The target is the bacterial CRISPR-associated endoribonuclease Cas2: MDVFVVVTYDIADRARRAEVSSELENYGMRVQRSVFECYLDPDQIDALKESLFAMIDDSADNVRFYFLCRKDRARVSIEGVKLIYRDEDYFMI

The starting nanobody, numbered sequentially along its chain: QVQLVESGGGSVQAGGSLRLSCAASGQTLSDLTVGWFRQAPGKEREGVAALSGFFKKTYYADSVKGRFTVSLDNAKNTVYLQMNSLKPEDTALYYCAAALAAILGSLRPESYDYWGQGTQVTVSA

Predicted complex (target, then binder):
């Protein structure tokens, strides 16, 4: 049911960035300045997406959701961002 | 590595229709965000339409709403842009782009990681 989701954001406006960061703290754990790791069910994913969409400026801001399953949880290196996670965290609740 | 190959471009008269295709290899598009962008001579590249396969959500620029439809064929790992009621101002080089994530703010070219070579669409008056 729960999906491992990594959320990253690039938001220049300080007020909007703080609002997005605060909302993400309700769903997961910050692992880097602009990176959160979350374990979410589908309803939580939809709620988070709608909440963040209401907060951001579509023309200036970017929020990215990476949806990972166990076999795809290997280390992920993304241009300008490194994501580190462990397989046991996915299955060792 | 994701590779994107566009096809379906060509010349049509105003009011006509075209369907662009973007075939992907290296990643399943249903896990990604795919966008269509266009660039006319002398203008900046602009977002046209985007699709998040995961959220089953589509996004359209105001200039194309009601005329263009983006869709995904999971079996063929291919995204389509159906363009109806074409106008001369739709003339441009059209690009398919993909990101390794579901994206909010999806009509911005800076949000995309992989790009196709582009396919030309020309609409004559």
């Amino acid at each position: 049911m729960d999906v491992f989701v990594v959320v990253t954001y690039d938001i220049a406006d300080r007020a909007r960035r703080a609002e997005v960061s605060s909302e993400l703290e309700n769903y997961g754990m910050r692992v880097q300045r602009s990176v959160f790791e979350c374990y979410l069910d589908p309803d939580q994913i939809d709620a988070l997406k709608e909440s963040l969409f209401a907060m951001i400026d579509d023309s200036a801001d970017n929020v990215r959701f990476y949806f990972l399953c166990r076999k795809d949880r290997a280390r992920v290196s993304i241009e300008g961002v490194k994501l580190i996670y462990r397989d046991e965290d996915y299955f060792m609740i | 590595q994701v590779q994107l190959v566009e096809s379906g471009g060509g010349s049509v008269q105003a009011g006509g229709s075209l369907r662009l295709s973007c075939a992907a290899s290296g990643q399943t598009l249903s896990d990604l965000t795919v966008g269509w962008f266009r660039q006319a001579p002398g203008k900046e590249r602009e977002g046209v339409a985007a699709l998040s396969g995961f959220f089953k959500k589509t996004y359209y620029a105001d200039s194309v709403k009601g005329r263009f439809t983006v869709s995904l064929d999971n079996a063929k790992n291919t995204v389509y842009l159906q363009m109806n009621s074409l106008k001369p101002e739709d003339t441009a080089l059209y690009y398919c782009a993909a990101a390794l994530a579901a994206i909010l703010g999806s009509l911005r070219p800076e949000s995309y990681d992989y790009w196709g070579q582009g396919t030309q669409v020309t609409v004559s008056a």

Nothing here has been made or tested, so every structure and binding effect is a prediction.

## Round 1: A102V

A102V, in CDR3, is predicted to bind far worse. The binder's Ala102 forms a backbone hydrogen bond with the target's Phe65 and rests against its Phe67. With valine, no reliable binding pose emerges. A side chain that branches so near the backbone may not fit where the two main chains meet.

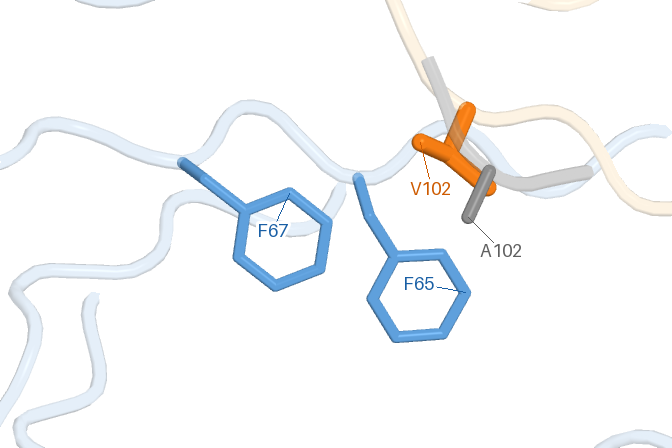
A102V is shown with target Phe65 and Phe67, with the old side chain in gray, the new one in orange and target residues in blue. Each close-up shows one of several predicted models, with close polar atoms joined by dashes; the discussion ignores those that don't recur across predictions.

## Round 2: K57I

K57I, in CDR2, is expected to help. Neither lysine nor isoleucine holds a steady target contact here, so any benefit appears indirect. Elsewhere, the binder's Asp31 and Leu32 now meet target Phe91, and its Ile103 settles against target Arg64. K57I is carried forward.

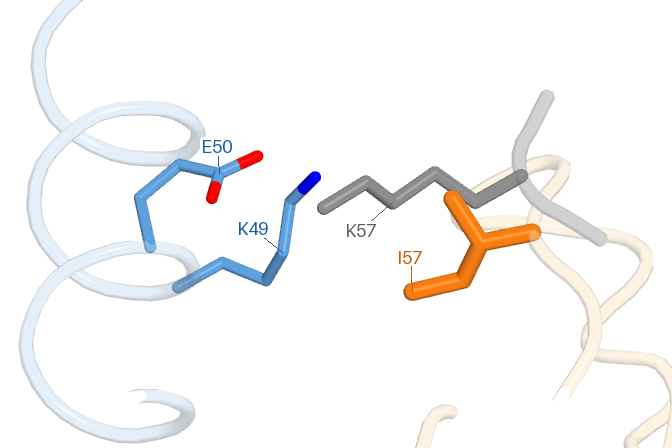
K57I is shown with target Lys49 and Glu50.

## Round 3: Y59N

Predicted affinity is essentially unchanged by Y59N, in CDR2. Asparagine lies against target Phe53 as tyrosine does, although the binder's Leu32 loses target Phe91. The aromatic ring seems dispensable, but replacing it brings no gain, and Tyr59 stays.

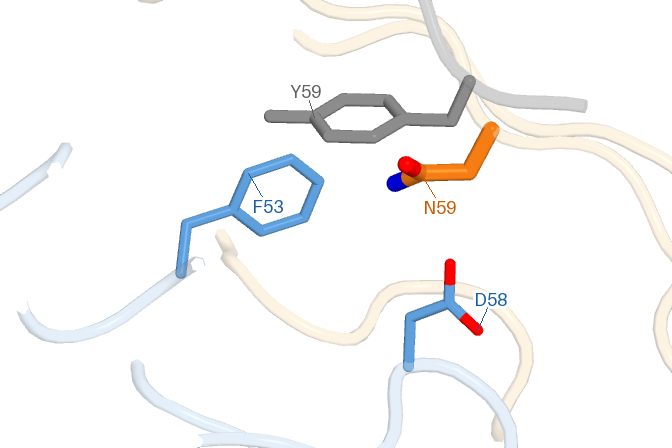
Y59N is shown with target Phe53 and Asp58.

## Round 4: G105R

The predicted effect of G105R, in CDR3, is strongly negative. The binder's Gly105 only grazes target Ile56, Asp58 and Asp61, and the arginine variant cannot be placed with confidence. Two nearby aspartates might seem to invite a positive charge, but the loop probably needs glycine's small size or backbone freedom.

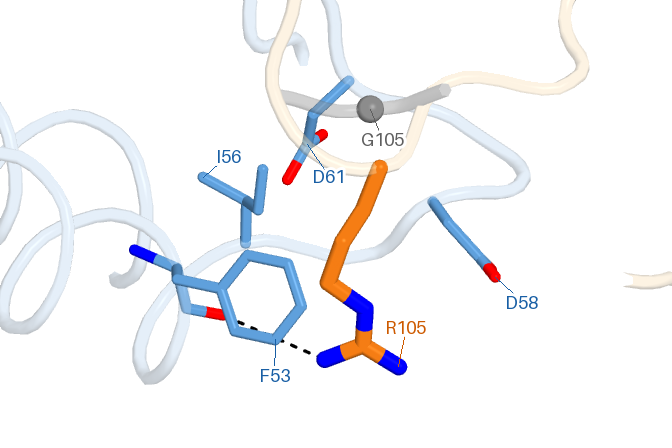
G105R is shown with target Phe53, Ile56, Asp58 and Asp61.

## Round 5: A99W

With A99W, in CDR3, the nanobody is expected to be a much weaker binder. Its Ala99 makes only glancing contact with target Arg64, and tryptophan leaves the complex without a dependable pose. The large ring may crowd the interface or distort the base of the loop.

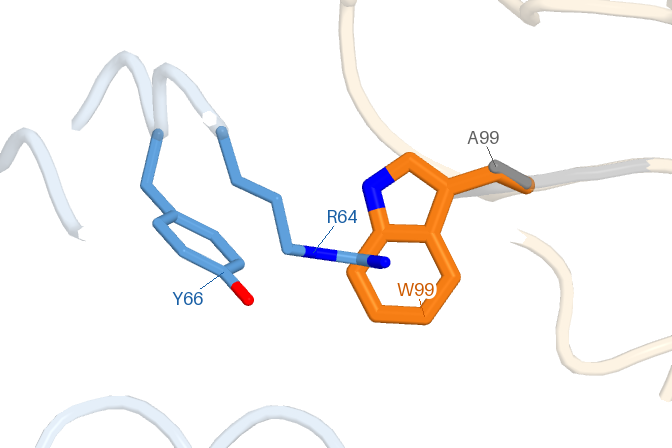
A99W, laid onto the earlier design's pose, is shown with target Arg64 and Tyr66.

## Round 6: A101I

Predicted affinity decreases sharply with A101I, in CDR3. Isoleucine sits against target Arg64 and Tyr66 just as alanine does. However, the binder's Asp31 and Leu32 lose target Phe91, and its Leu100 loses target Tyr85. The added bulk plausibly pushes neighboring parts of the binder away.

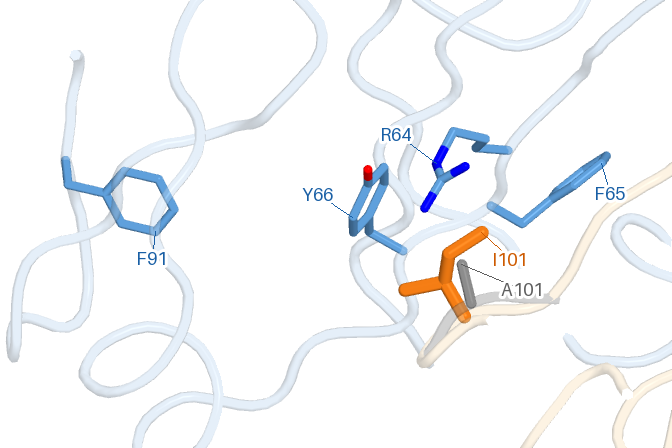
A101I is shown with target Arg64, Phe65, Tyr66 and Phe91.

## Round 7: I103N

I103N, in CDR3, is expected to hurt. The binder's Ile103 leans on target Arg64, whereas asparagine merely brushes target Asn62, Val63 and Arg64. Binder Leu104 and Gly105 gain backbone hydrogen bonds to target Asn62, and binder Tyr59 meets target Asp58, but both contacts with target Phe91 disappear. The gains apparently do not repay the lost nonpolar packing.

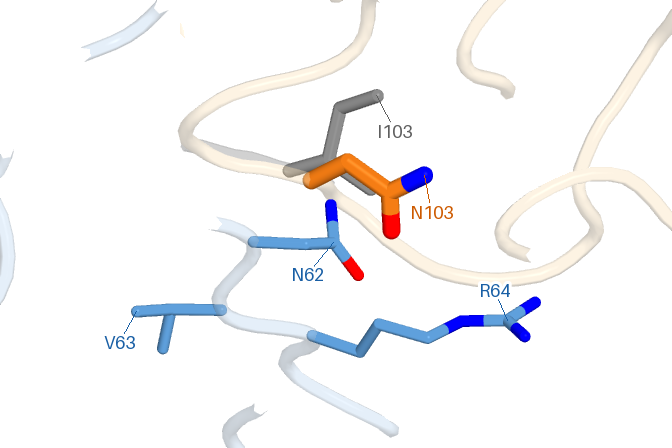
I103N is shown with target Asn62, Val63 and Arg64.

## Round 8: L107I

The L107I variant, changed in CDR3, is predicted to bind better. Leucine barely reaches target Asp58, and isoleucine has no steady target contact. Next door, binder Ser106 gains a hydrogen bond to the backbone of target Asp61, while contacts with target Phe91 and Tyr85 are lost. Isoleucine's branching may favor a loop shape that suits Ser106. The best design so far now carries K57I+L107I.

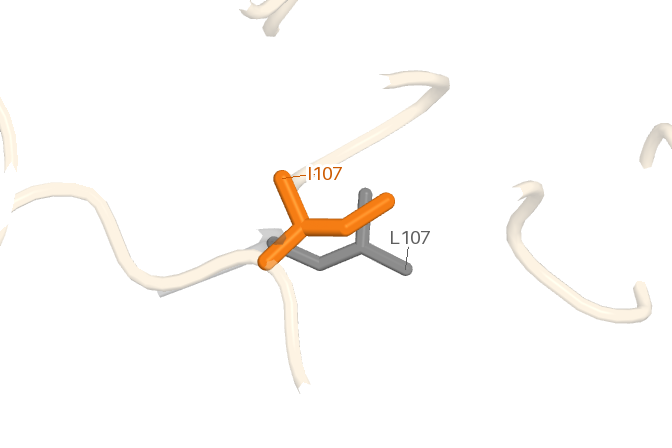
L107I is shown with the old binder laid onto the new pose and no target residue close enough to draw.

## Round 9: A102L

A102L, in CDR3, has a large negative predicted effect. Leucine keeps alanine's backbone bond to target Phe65 and its contact with target Phe67, but binder Arg108 loses a hydrogen bond to the backbone of target Ala60. That seems too little to explain the drop. Since valine and leucine branch differently and both fare badly, size is the likelier problem.

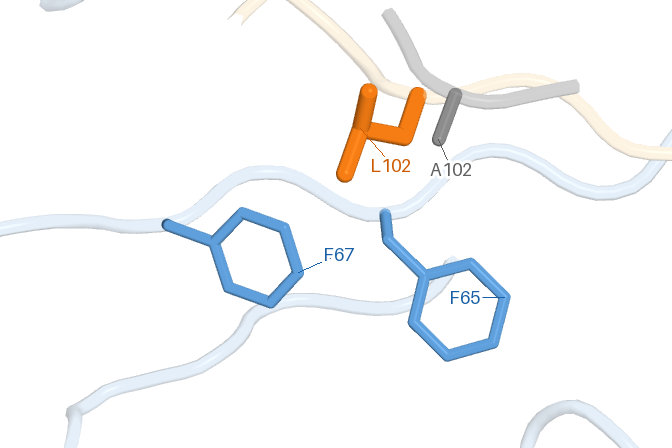
A102L is shown with target Phe65 and Phe67.

## Round 10: A101L

Binding is predicted to be far worse with A101L, in CDR3. Contacts with target Arg64 and Tyr66 persist, but binder Ile103 comes away from that arginine. As with isoleucine, the larger residue finds no new partner and costs packing elsewhere, suggesting that alanine already fills the available space.

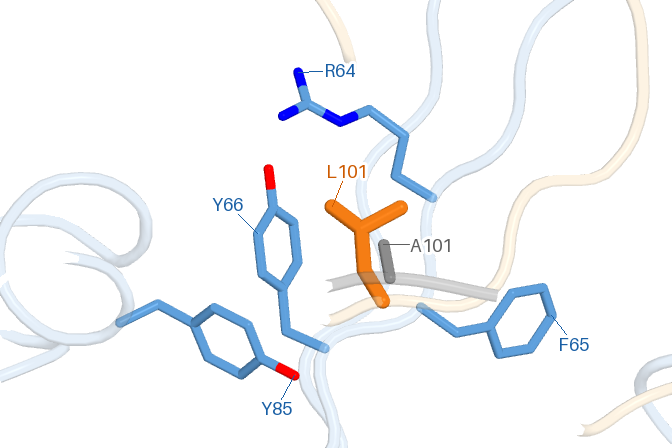
A101L is shown with target Arg64, Phe65, Tyr66 and Tyr85.

## Round 11: R108V

R108V, in CDR3, has a roughly neutral predicted effect. The binder's Arg108 forms a salt bridge with target Asp10, lies against target Asn62 and hydrogen-bonds to the backbone of target Ala60. Valine keeps only a faint touch on Asn62, while binder Leu100 regains target Tyr85. That gain may compensate, or the salt bridge may add little over leaving both charges in water. Arg108 is retained.

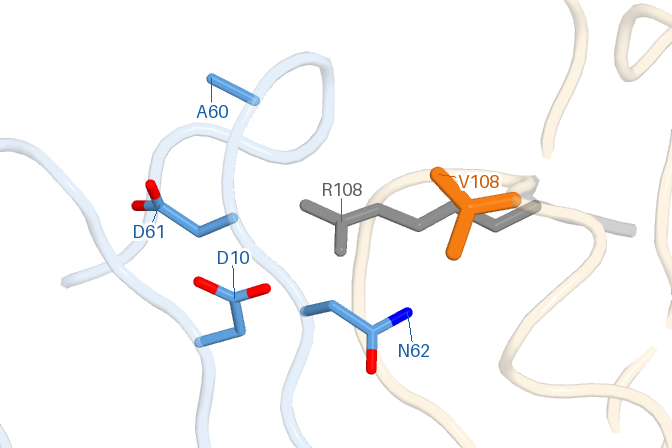
R108V is shown with target Asp10, Ala60, Asp61 and Asn62.

## Round 12: S106H

Predicted affinity decreases with S106H, in CDR3. Both residues use their backbone to bond with target Asp58, Asp61 and Asn62, and both touch target Ala60. Histidine trades serine's side-chain hydrogen bond to the Asp61 backbone for a bond and packing with target Ser59, and binder Arg108 stops packing against target Asp10. A small hydroxyl appears to fit this target loop better than a ring.

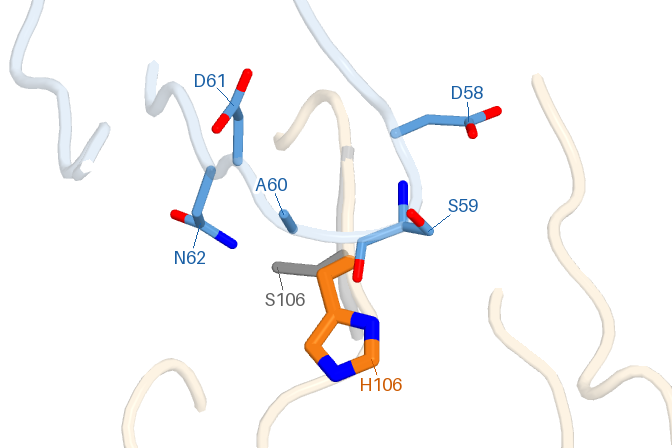
S106H is shown with target Asp58, Ser59, Ala60, Asp61 and Asn62.

## Round 13: F54V

F54V, in CDR2, is expected to give a stronger binder. Valine preserves phenylalanine's contact with target Phe67, and binder Leu104 now also reaches target Leu52. The smaller side chain may let the binder settle closer to this hydrophobic patch. The best design so far becomes F54V+K57I+L107I.

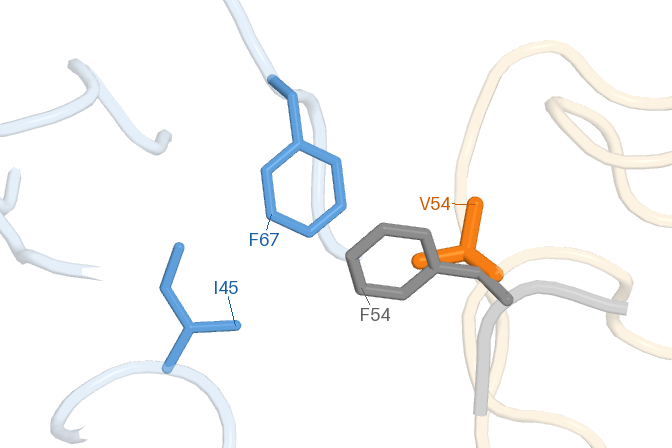
F54V is shown with target Ile45 and Phe67.

## Round 14: D31Y

The predicted effect of D31Y, in CDR1, is negative. Aspartate has no steady partner in this design, while tyrosine reaches target Ile93. Meanwhile, binder Ser106 and Arg108 lose their packing against target Ala60 and Asp10, respectively. The new contact may come at the price of CDR3's fit.

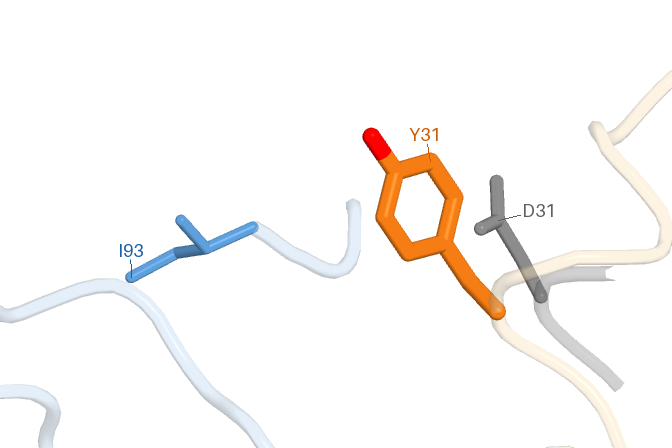
D31Y is shown with target Ile93.

## Round 15: F55I

F55I, in CDR2, is expected to hurt badly. The binder's Phe55 spans target Lys49, Phe65 and Phe67. Isoleucine keeps Lys49, adding a backbone hydrogen bond, but misses both rings. Binder Ser106 and Arg108 also lose packing, though binder Ser111 gains a backbone bond to target Arg64. A broad aromatic side chain seems necessary to cover this patch.

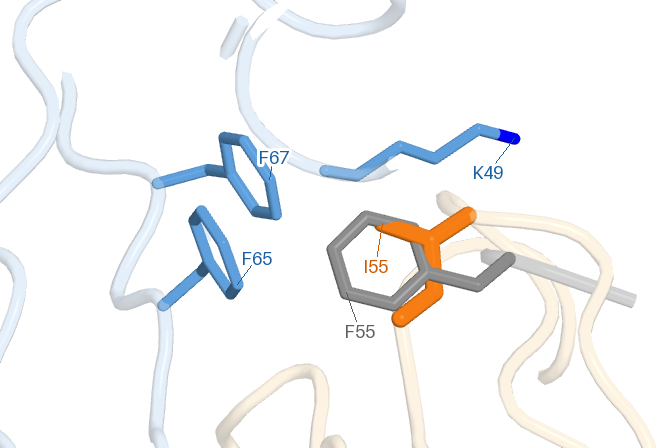
F55I is shown with target Lys49, Phe65 and Phe67.

## Round 16: I57R

I57R, in CDR2, is predicted to bind about equally well. By now the binder's Ile57 rests on target Phe53. Arginine keeps that contact and adds a salt bridge to target Glu50, but also approaches the positive charge of target Lys49. Attraction and repulsion may cancel, and Ile57 stays.

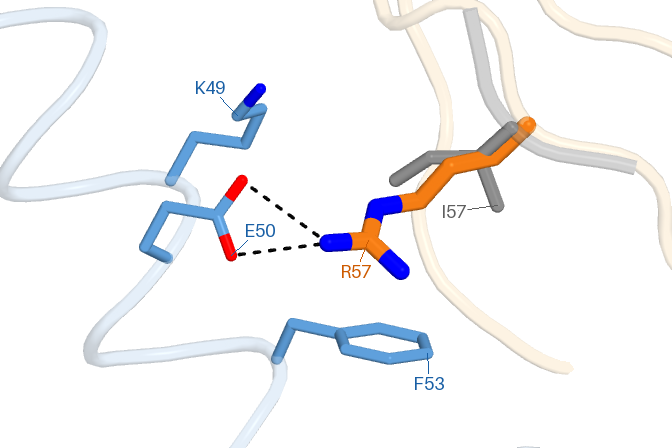
I57R is shown with target Lys49, Glu50 and Phe53.

## What Cas2 wants from a binder

The best design overall carries F54V+K57I+L107I and is predicted to bind far better than the starting nanobody, with a confidently modelled interface.

Its sequence is: QVQLVESGGGSVQAGGSLRLSCAASGQTLSDLTVGWFRQAPGKEREGVAALSGVFKITYYADSVKGRFTVSLDNAKNTVYLQMNSLKPEDTALYYCAAALAAILGSIRPESYDYWGQGTQVTVSA

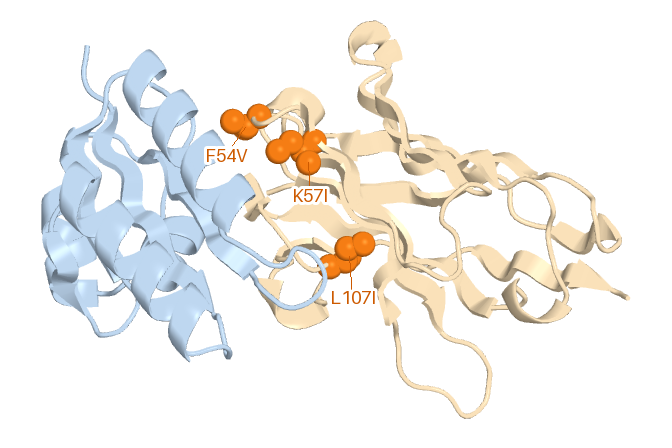
The final complex is shown with the target in pale blue, the binder in pale orange and the side chains that differ from the start as orange spheres.

The predictions favor a CDR3 that lies close along the target's strand, with backbone hydrogen bonds from binder Ala102 to target Phe65 and from binder Leu104 to target Val63. Binder positions 99, 101, 102 and 105 do best staying small, as alanine at the first three and glycine at the last. Nonpolar Ile103 is preferred to asparagine, and Ser106 to histidine for bonding with the target loop from Asp58 to Asn62. Isoleucine beats leucine at binder position 107, apparently through loop shape.

The target's patch of Lys49, Leu52, Phe53, Phe65 and Phe67 is covered by nonpolar binder residues: an aromatic ring at 55, a compact valine at 54, and Leu104, which was never varied. Binder position 57 accepts isoleucine or arginine, while 59 and 108 each tolerate the one substitution tried.

The predictions argue against adding bulk where CDR3 meets the target, removing the Phe55 ring, or reaching for a peripheral contact with tyrosine at binder position 31. Salt bridges at binder positions 57 and 108 bring no clear advantage, so close fit appears to matter more than charge.